User: How can a small helical binder cover a site where greasy side chains lie among polar and charged ones, burying the first kind without stranding the second? The target is a thiamine pyrophosphate enzyme N-terminal TPP-binding domain-containing protein from Thermoplasmatales, and the binder has 69 residues.

Target: MVSYTKKILEFLKSSGINDIFMVSGTDYASFIEEYSKGGDFPNIIVIPHEITAVSAALGYSMSSKIGVAFIHTTPGTANSIGIIMNAYSARRPLLIIAGRSPNTLKGDASRNLRIHWGQEAKDQGEMVRQWVKFEFEIRDRSQVIQTLKRAIRIAEEEPAGPVYISIPREITIDEAL

Starting binder: SKRLKRILKDFEKYMNEMIKEMYSVLKEMKKNYGKNSEAYKGIKKVFKGMIKMMYEMMKDFKKMVKKLS

This is the structural model for those sequences.
């Protein structure tokens, strides 16, 4: 069985994405673990601050290739909003993937991560909805690859612009299929 | 004031940490693709503008702290 994180990384590479800018921290530990095993994956550039990661992705998009950044939950989205607005105005293709609080609320091991409780917004995507071409909240693992495929197409479709996909932590932390 | 000077110091530390990260990203992209690549030049263009703005913000905040002290 291929891990779901591996499927995501292979999909991004097969879509022509050669580099991703990923914030450091526990949200994406499974991606870093899978990346360390080797494979046909984008190069992962790990960056402490969301502003730097999203700005690098914006600058990368100047090459006519989609810029891709992985950021944290609500604080990460809030820190990135100015850069996303710039991408929107400049017509640059940008894919922002953000973590989100787990979908399951009680009895789940994921709920023991107290930091998620303090960071949850009522509607995380609302913060950027005015400045993205497409925004989608993943609710189930079956949606991830198809949503990313659609998001990449929308980001690159003229006039190009940013897209924002939130993925719940149980998908970004736990091993998939 | 003493509290305001501490806020300025923390702000400058935060900004300088981000500037250091930006140079580190540029170094990695230069190593991976060379200084003439479109990816490197694009990131450099964005980071150069942001770094200039960050230095201006620190300068303005420092000036404000001096006026209020």

Reply: It needs close nonpolar fit, plus partners for the polar groups it takes away from water. Here its two helices lie across a surface of helix, strand and loop. All structures and outcomes below are computed predictions, and real binding may differ.

User: What do the binder changes E21A and G42P do?

Reply: The pair is far inferior to the start by the score. Glu21, in helix 1, hydrogen-bonds to the target's His49 and Thr52, which alanine's side chain cannot do. Proline may also distort helix 2. The variant has no reliable placement, and either change could be responsible.

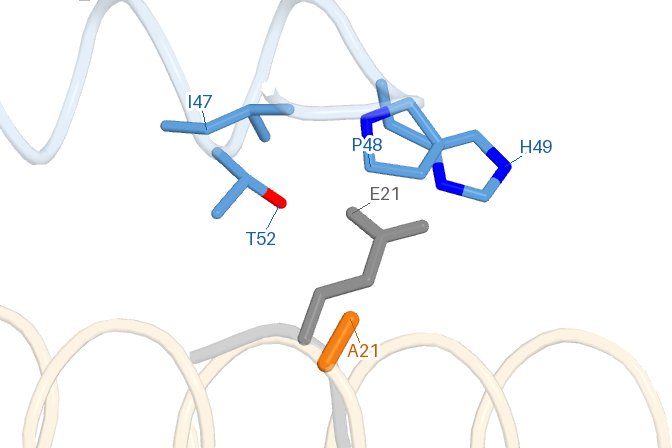
E21A laid onto the earlier pose near target His49 and Thr52, with the old side chain gray, the new one orange and target residues blue. In every panel, a dashed line is a polar contact in that particular model; the text follows the consensus of the predictions, so the two can differ.

User: What about E28K with E38H?

Reply: Predicted affinity falls. In helix 1, Lys28 only grazes the target's Ile45, which Glu28 rests against. In helix 2, His38 keeps the contact with target Ser63. Looser packing or the loss of negative charge may matter.

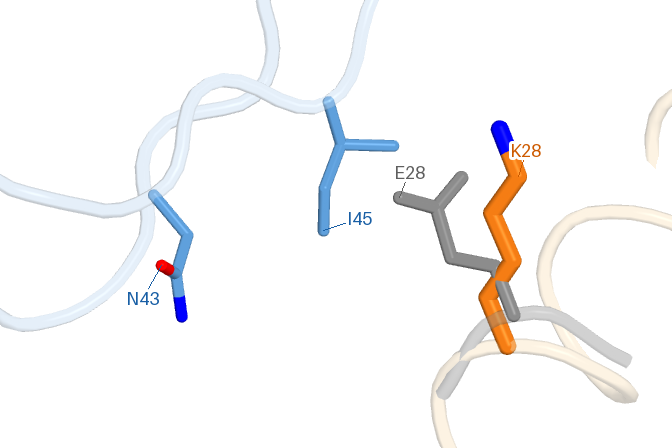
E28K beside target Asn43 and Ile45.

User: And E21R with N32A?

Reply: These are expected to hurt badly, and the model cannot settle on a complex. Arginine puts a longer, positive side chain where Glu21 accepts hydrogen bonds. Binder Asn32 only brushes target Asn43, so position 21 is the likelier cause.

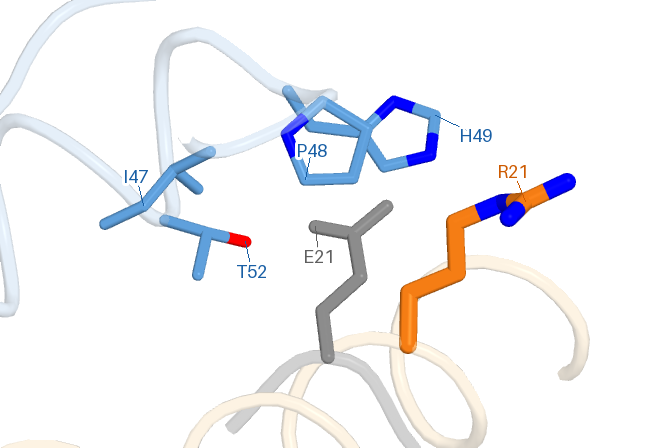
E21R near target Pro48, His49 and Thr52.

User: How do E21Q, E28D and F47E fare?

Reply: Predicted affinity falls sharply, with no dependable pose. Gln21 removes a charge, Asp28 shortens a side chain, and Glu47 puts a carboxylate where the binder's phenyl ring covers target Ser55 and Ala56. Burying that charge is probably costly, though no change is isolated.

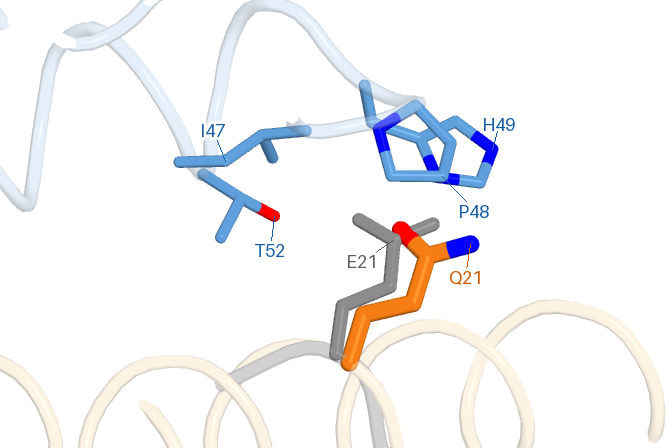
E21Q laid onto the earlier pose near target His49 and Thr52.

User: What happens with K45Y and K62E?

Reply: The score is essentially unchanged, so neither is kept. In helix 2, Tyr45 gains a contact with the target's Met62, while binder position 62 stays off the interface. An added contact need not bring a gain.

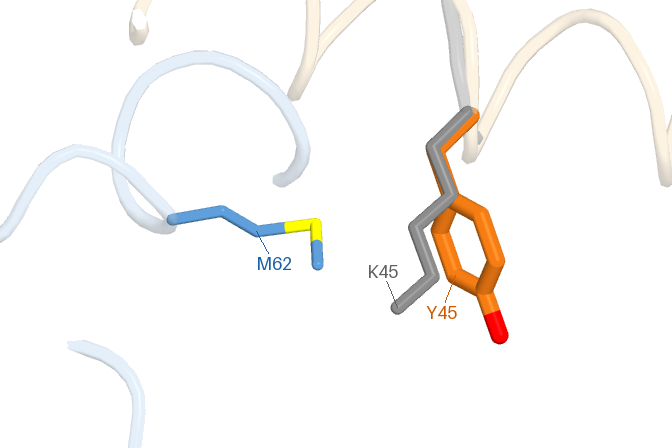
K45Y beside target Met62.

User: What about E21W with E38I?

Reply: This variant is far inferior by the score and cannot be placed with confidence. Tryptophan is bulky and cannot accept hydrogen bonds as Glu21 does. Ile38 also removes a polar group beside target Ser63, so the blame may be shared.

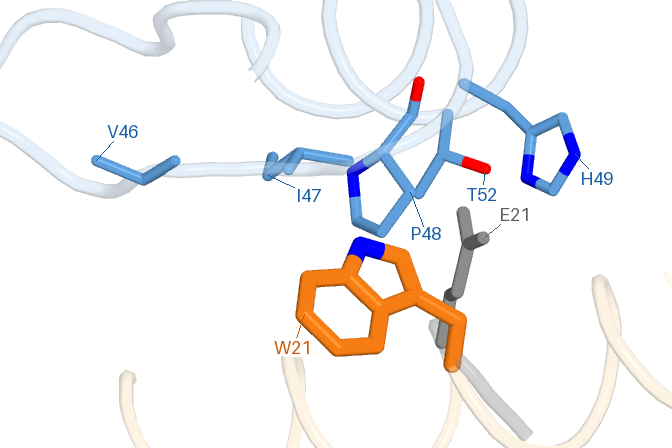
E21W laid onto the earlier pose near target Ile47, His49 and Thr52.

User: And Y33N with F47N?

Reply: A large fall in affinity is predicted, with the binding mode uncertain. Binder Tyr33 hydrogen-bonds to target Asp19, and Phe47 lies against the target helix. Asparagine may be too short for the first job and too polar for the second.

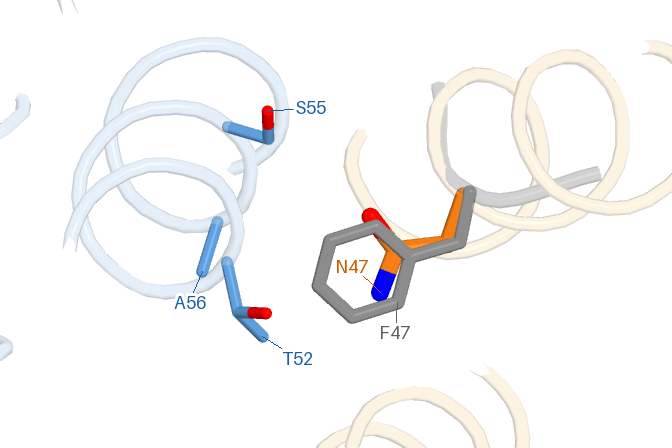
F47N laid onto the earlier pose near target Thr52, Ser55 and Ala56.

User: What do Y33K and A39I do?

Reply: They are expected to help, and this becomes the running best. Lys33, in helix 1, replaces the hydrogen bond to target Asp19 with a salt bridge. Ile39, in helix 2, keeps alanine's contact with target Tyr60 and also reaches Lys65. Charge pairing and fuller packing could both contribute, even as binder Ile43 loses touch with target Phe21.

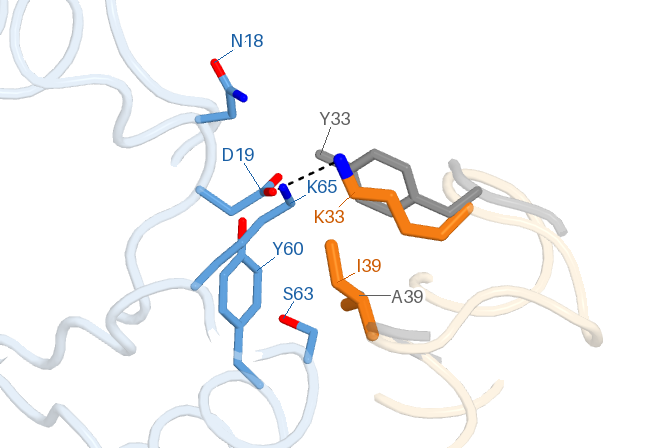
A39I and Y33K with target Asp19, Tyr60 and Lys65.

User: From there, how about E28S and F47M?

Reply: The result is inferior to the running best by the score. Ser28 loses the contact with target Ile45. Met47 still meets target Ser55 and Ala56 and adds Thr52, but a flexible chain may fill this space less well than a ring.

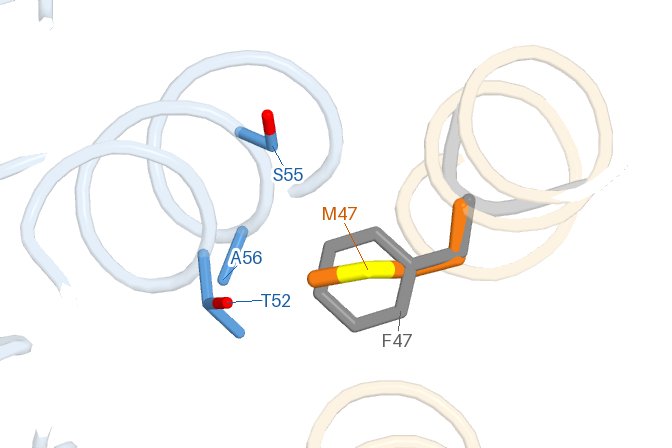
F47M against target Thr52, Ser55 and Ala56.

User: And E38D with S69N?

Reply: Predicted affinity holds level, and both are dropped. The shorter Asp38 keeps the charge and still reaches target Ser63. Position 69, at the binder's tail, has no lasting contact either way.

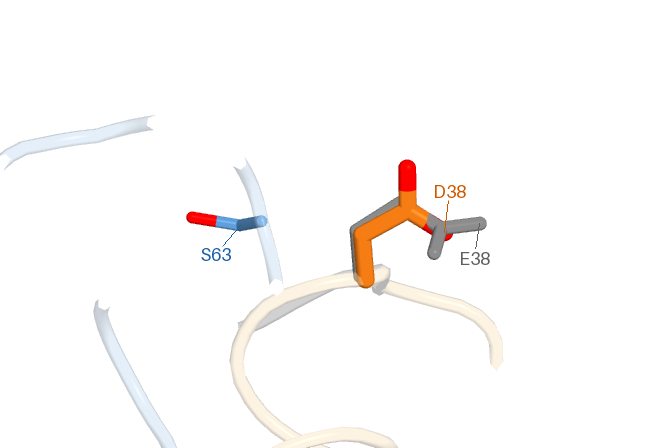
E38D beside target Ser63.

User: What comes of G42L and I43F?

Reply: They are expected to hurt greatly, and no trustworthy pose emerges. Binder Gly42 sits close to target Gly59 and Met62, while Ile43 fits against Ala56, Gly59 and Tyr60. The target's small residues let the helices approach closely, so extra bulk probably forces them apart.

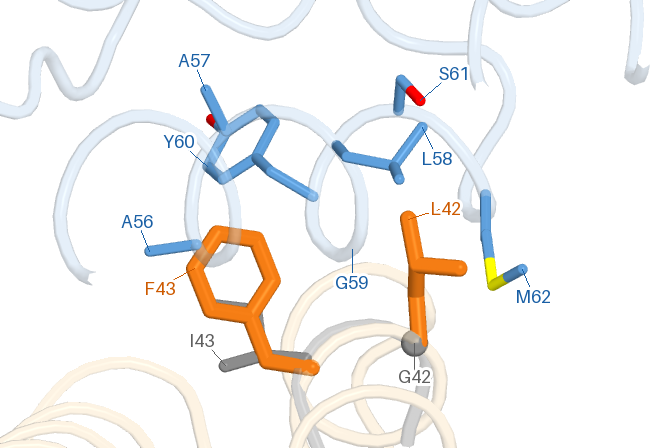
I43F and G42L laid onto the earlier pose near target Ala56, Gly59, Tyr60 and Met62.

User: What about M18I and N32Q?

Reply: Predicted affinity rises, and both helix 1 changes join the running best. The longer Gln32 hydrogen-bonds to target Asn43, which asparagine only skims. Ile18 keeps methionine's contact with target His49 but not Ile51, and binder Glu28 slips off target Ile45. The new hydrogen bond is a plausible source of the gain, but is not tested alone.

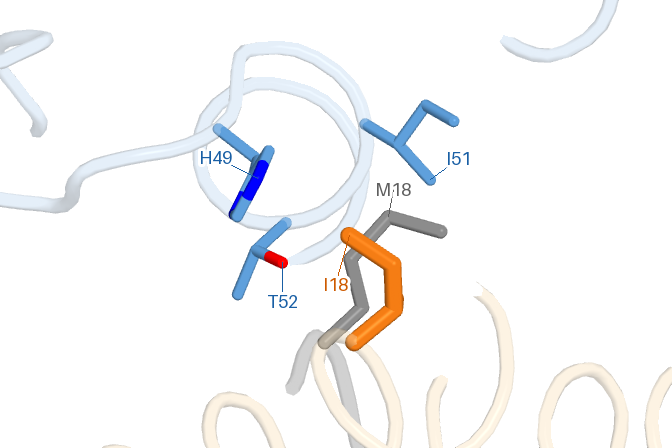
M18I near target His49, Ile51 and Thr52.

User: How does M50R do with M64E?

Reply: The score is about the same, so the running best stands. In helix 2, Met50 by now only grazes target Ile51, Ser55 and Ile83, whereas Arg50 lies against Ile83. Binder position 64 stays clear of the target.

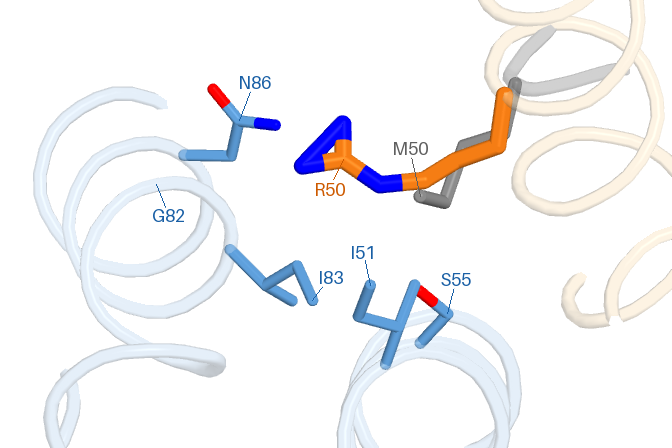
M50R near target Ile51, Ser55 and Ile83.

User: And S24E with M50R?

Reply: Predicted affinity hardly moves, and neither is kept. Arg50 again meets target Ile83, while position 24 in helix 1 has no partner before or after. The arginine contact seems to add little in this setting.

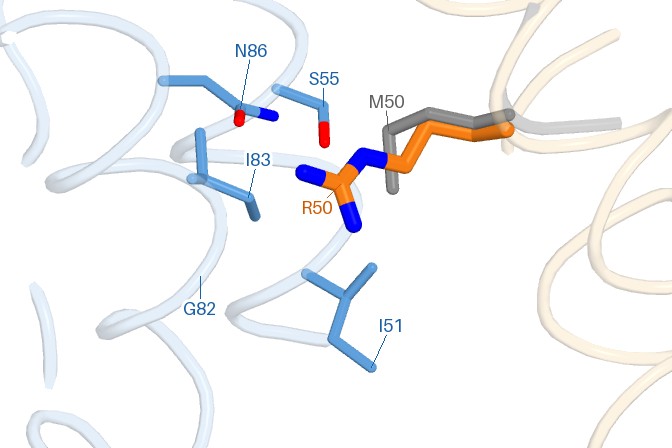
M50R with target Ile83 and Asn86.

User: What about E21Q, E38A and V46M?

Reply: Predicted affinity drops steeply. Gln21 still hydrogen-bonds to target Thr52 and the His49 backbone, but loses the bond to the His49 side chain and much of glutamate's packing. Ala38 still touches target Ser63, and Met46 keeps valine's contacts with target Ser55, Leu58 and Gly59. This points to the carboxylate at 21, although the other changes may contribute.

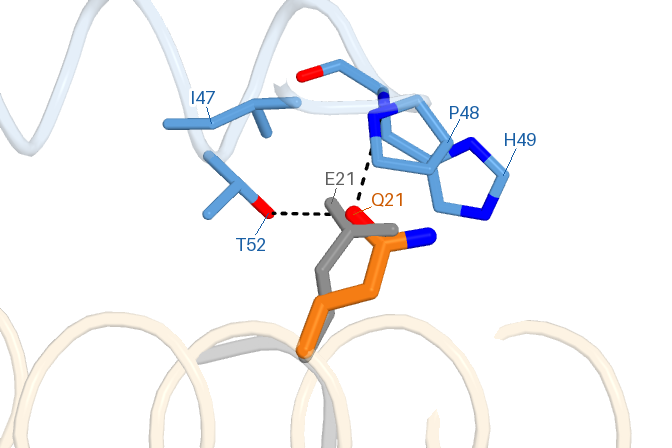
E21Q with target Ile47, Pro48, His49 and Thr52.

User: What do I7E, M50R and M64E give?

Reply: This variant is superior by the score and becomes the running best. Arg50 meets target Ile83 as before, and neither glutamate engages the target. Since M50R with M64E is neutral, I7E makes the difference, at least in their company. The contacts do not explain why. Glutamate may suit an exposed spot on helix 1 better than isoleucine.

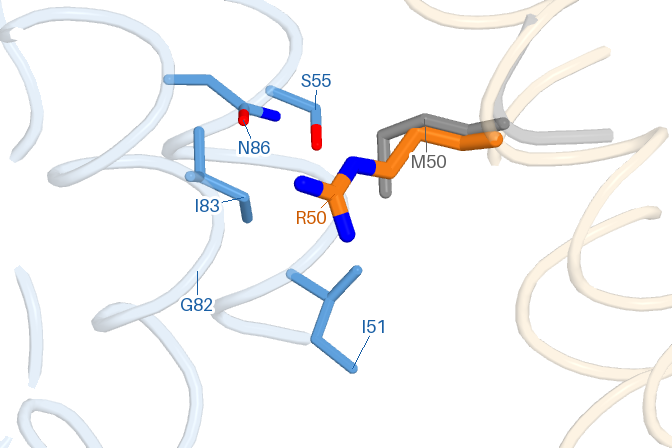
M50R beside target Ser55 and Ile83.

User: And Y14E with V46A?

Reply: No real shift in affinity is predicted, so both are left behind. Glu14 gives up tyrosine's faint contact with target His49 and Ile51, and Ala46 loosens the fit against the target helix. Binder Met22 and Arg50 gain contact with target Ile51, perhaps compensating, while Met29 leaves target Phe21.

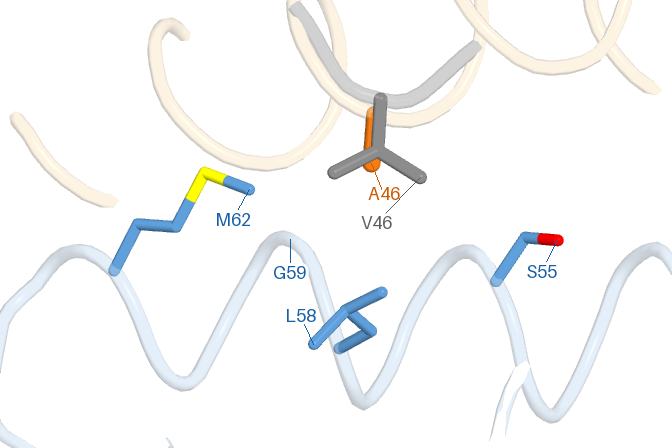
V46A facing target Ser55, Leu58, Gly59 and Met62.

User: What about Y14E with M29I?

Reply: It ties with the running best by the score and is not kept. Glu14 again stays off the target. Ile29, in helix 1, only skims target Phe21 and Ile45, where methionine fits closely, so that packing seems to have some slack.

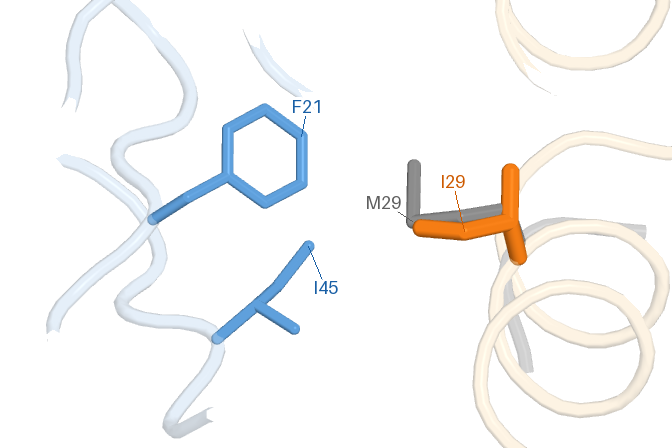
M29I near target Phe21 and Ile45.

User: Which design comes out best overall?

Reply: The one carrying I7E, M18I, N32Q, Y33K, A39I, M50R and M64E. It is far superior to the start by the score, and its interface is predicted with confidence.

Final binder: SKRLKRELKDFEKYMNEIIKEMYSVLKEMKKQKGKNSEIYKGIKKVFKGRIKMMYEMMKDFKKEVKKLS

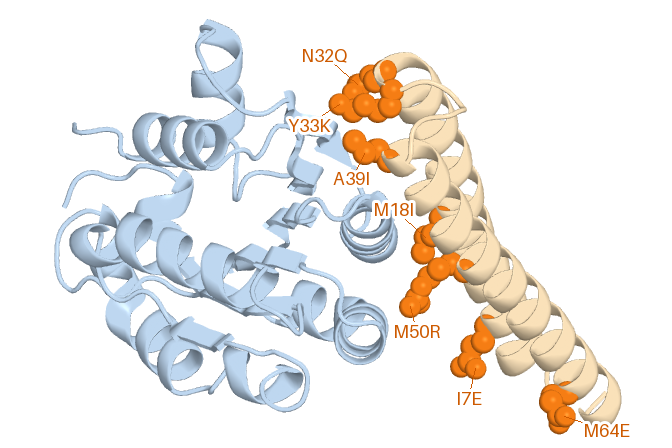
The final complex, with the target pale blue, the binder pale orange and side chains that differ from the start as orange spheres.

User: So what does this target want from a binder?

Reply: The predictions favor glutamate at binder position 21, hydrogen-bonded to target His49 and Thr52. Every variant replacing it fares far worse, though each carries other changes. Further along helix 1, they favor Gln32 for target Asn43 and Lys33 for target Asp19, each gained alongside an isoleucine, at 18 and 39 respectively.

The rest of the interface is mostly nonpolar. Binder Ile18, Met22, Val25 and Met29 cover the target from His49, Ile51 and Thr52 across to Phe21, Ile45 and Ile47. Binder Ile39, Ile43, Val46 and Phe47 line the target helix from Thr52 to Tyr60, with Arg50 reaching target Ile83. Binder positions 14, 29 and 46 tolerate the smaller or differently shaped residues in the level-scoring pairs, and glutamate is favored at 7, away from the site.

The predictions argue against added bulk at binder positions 42 and 43, proline at 42, and polar replacements for Phe47, with the caution that each is seen only in combination.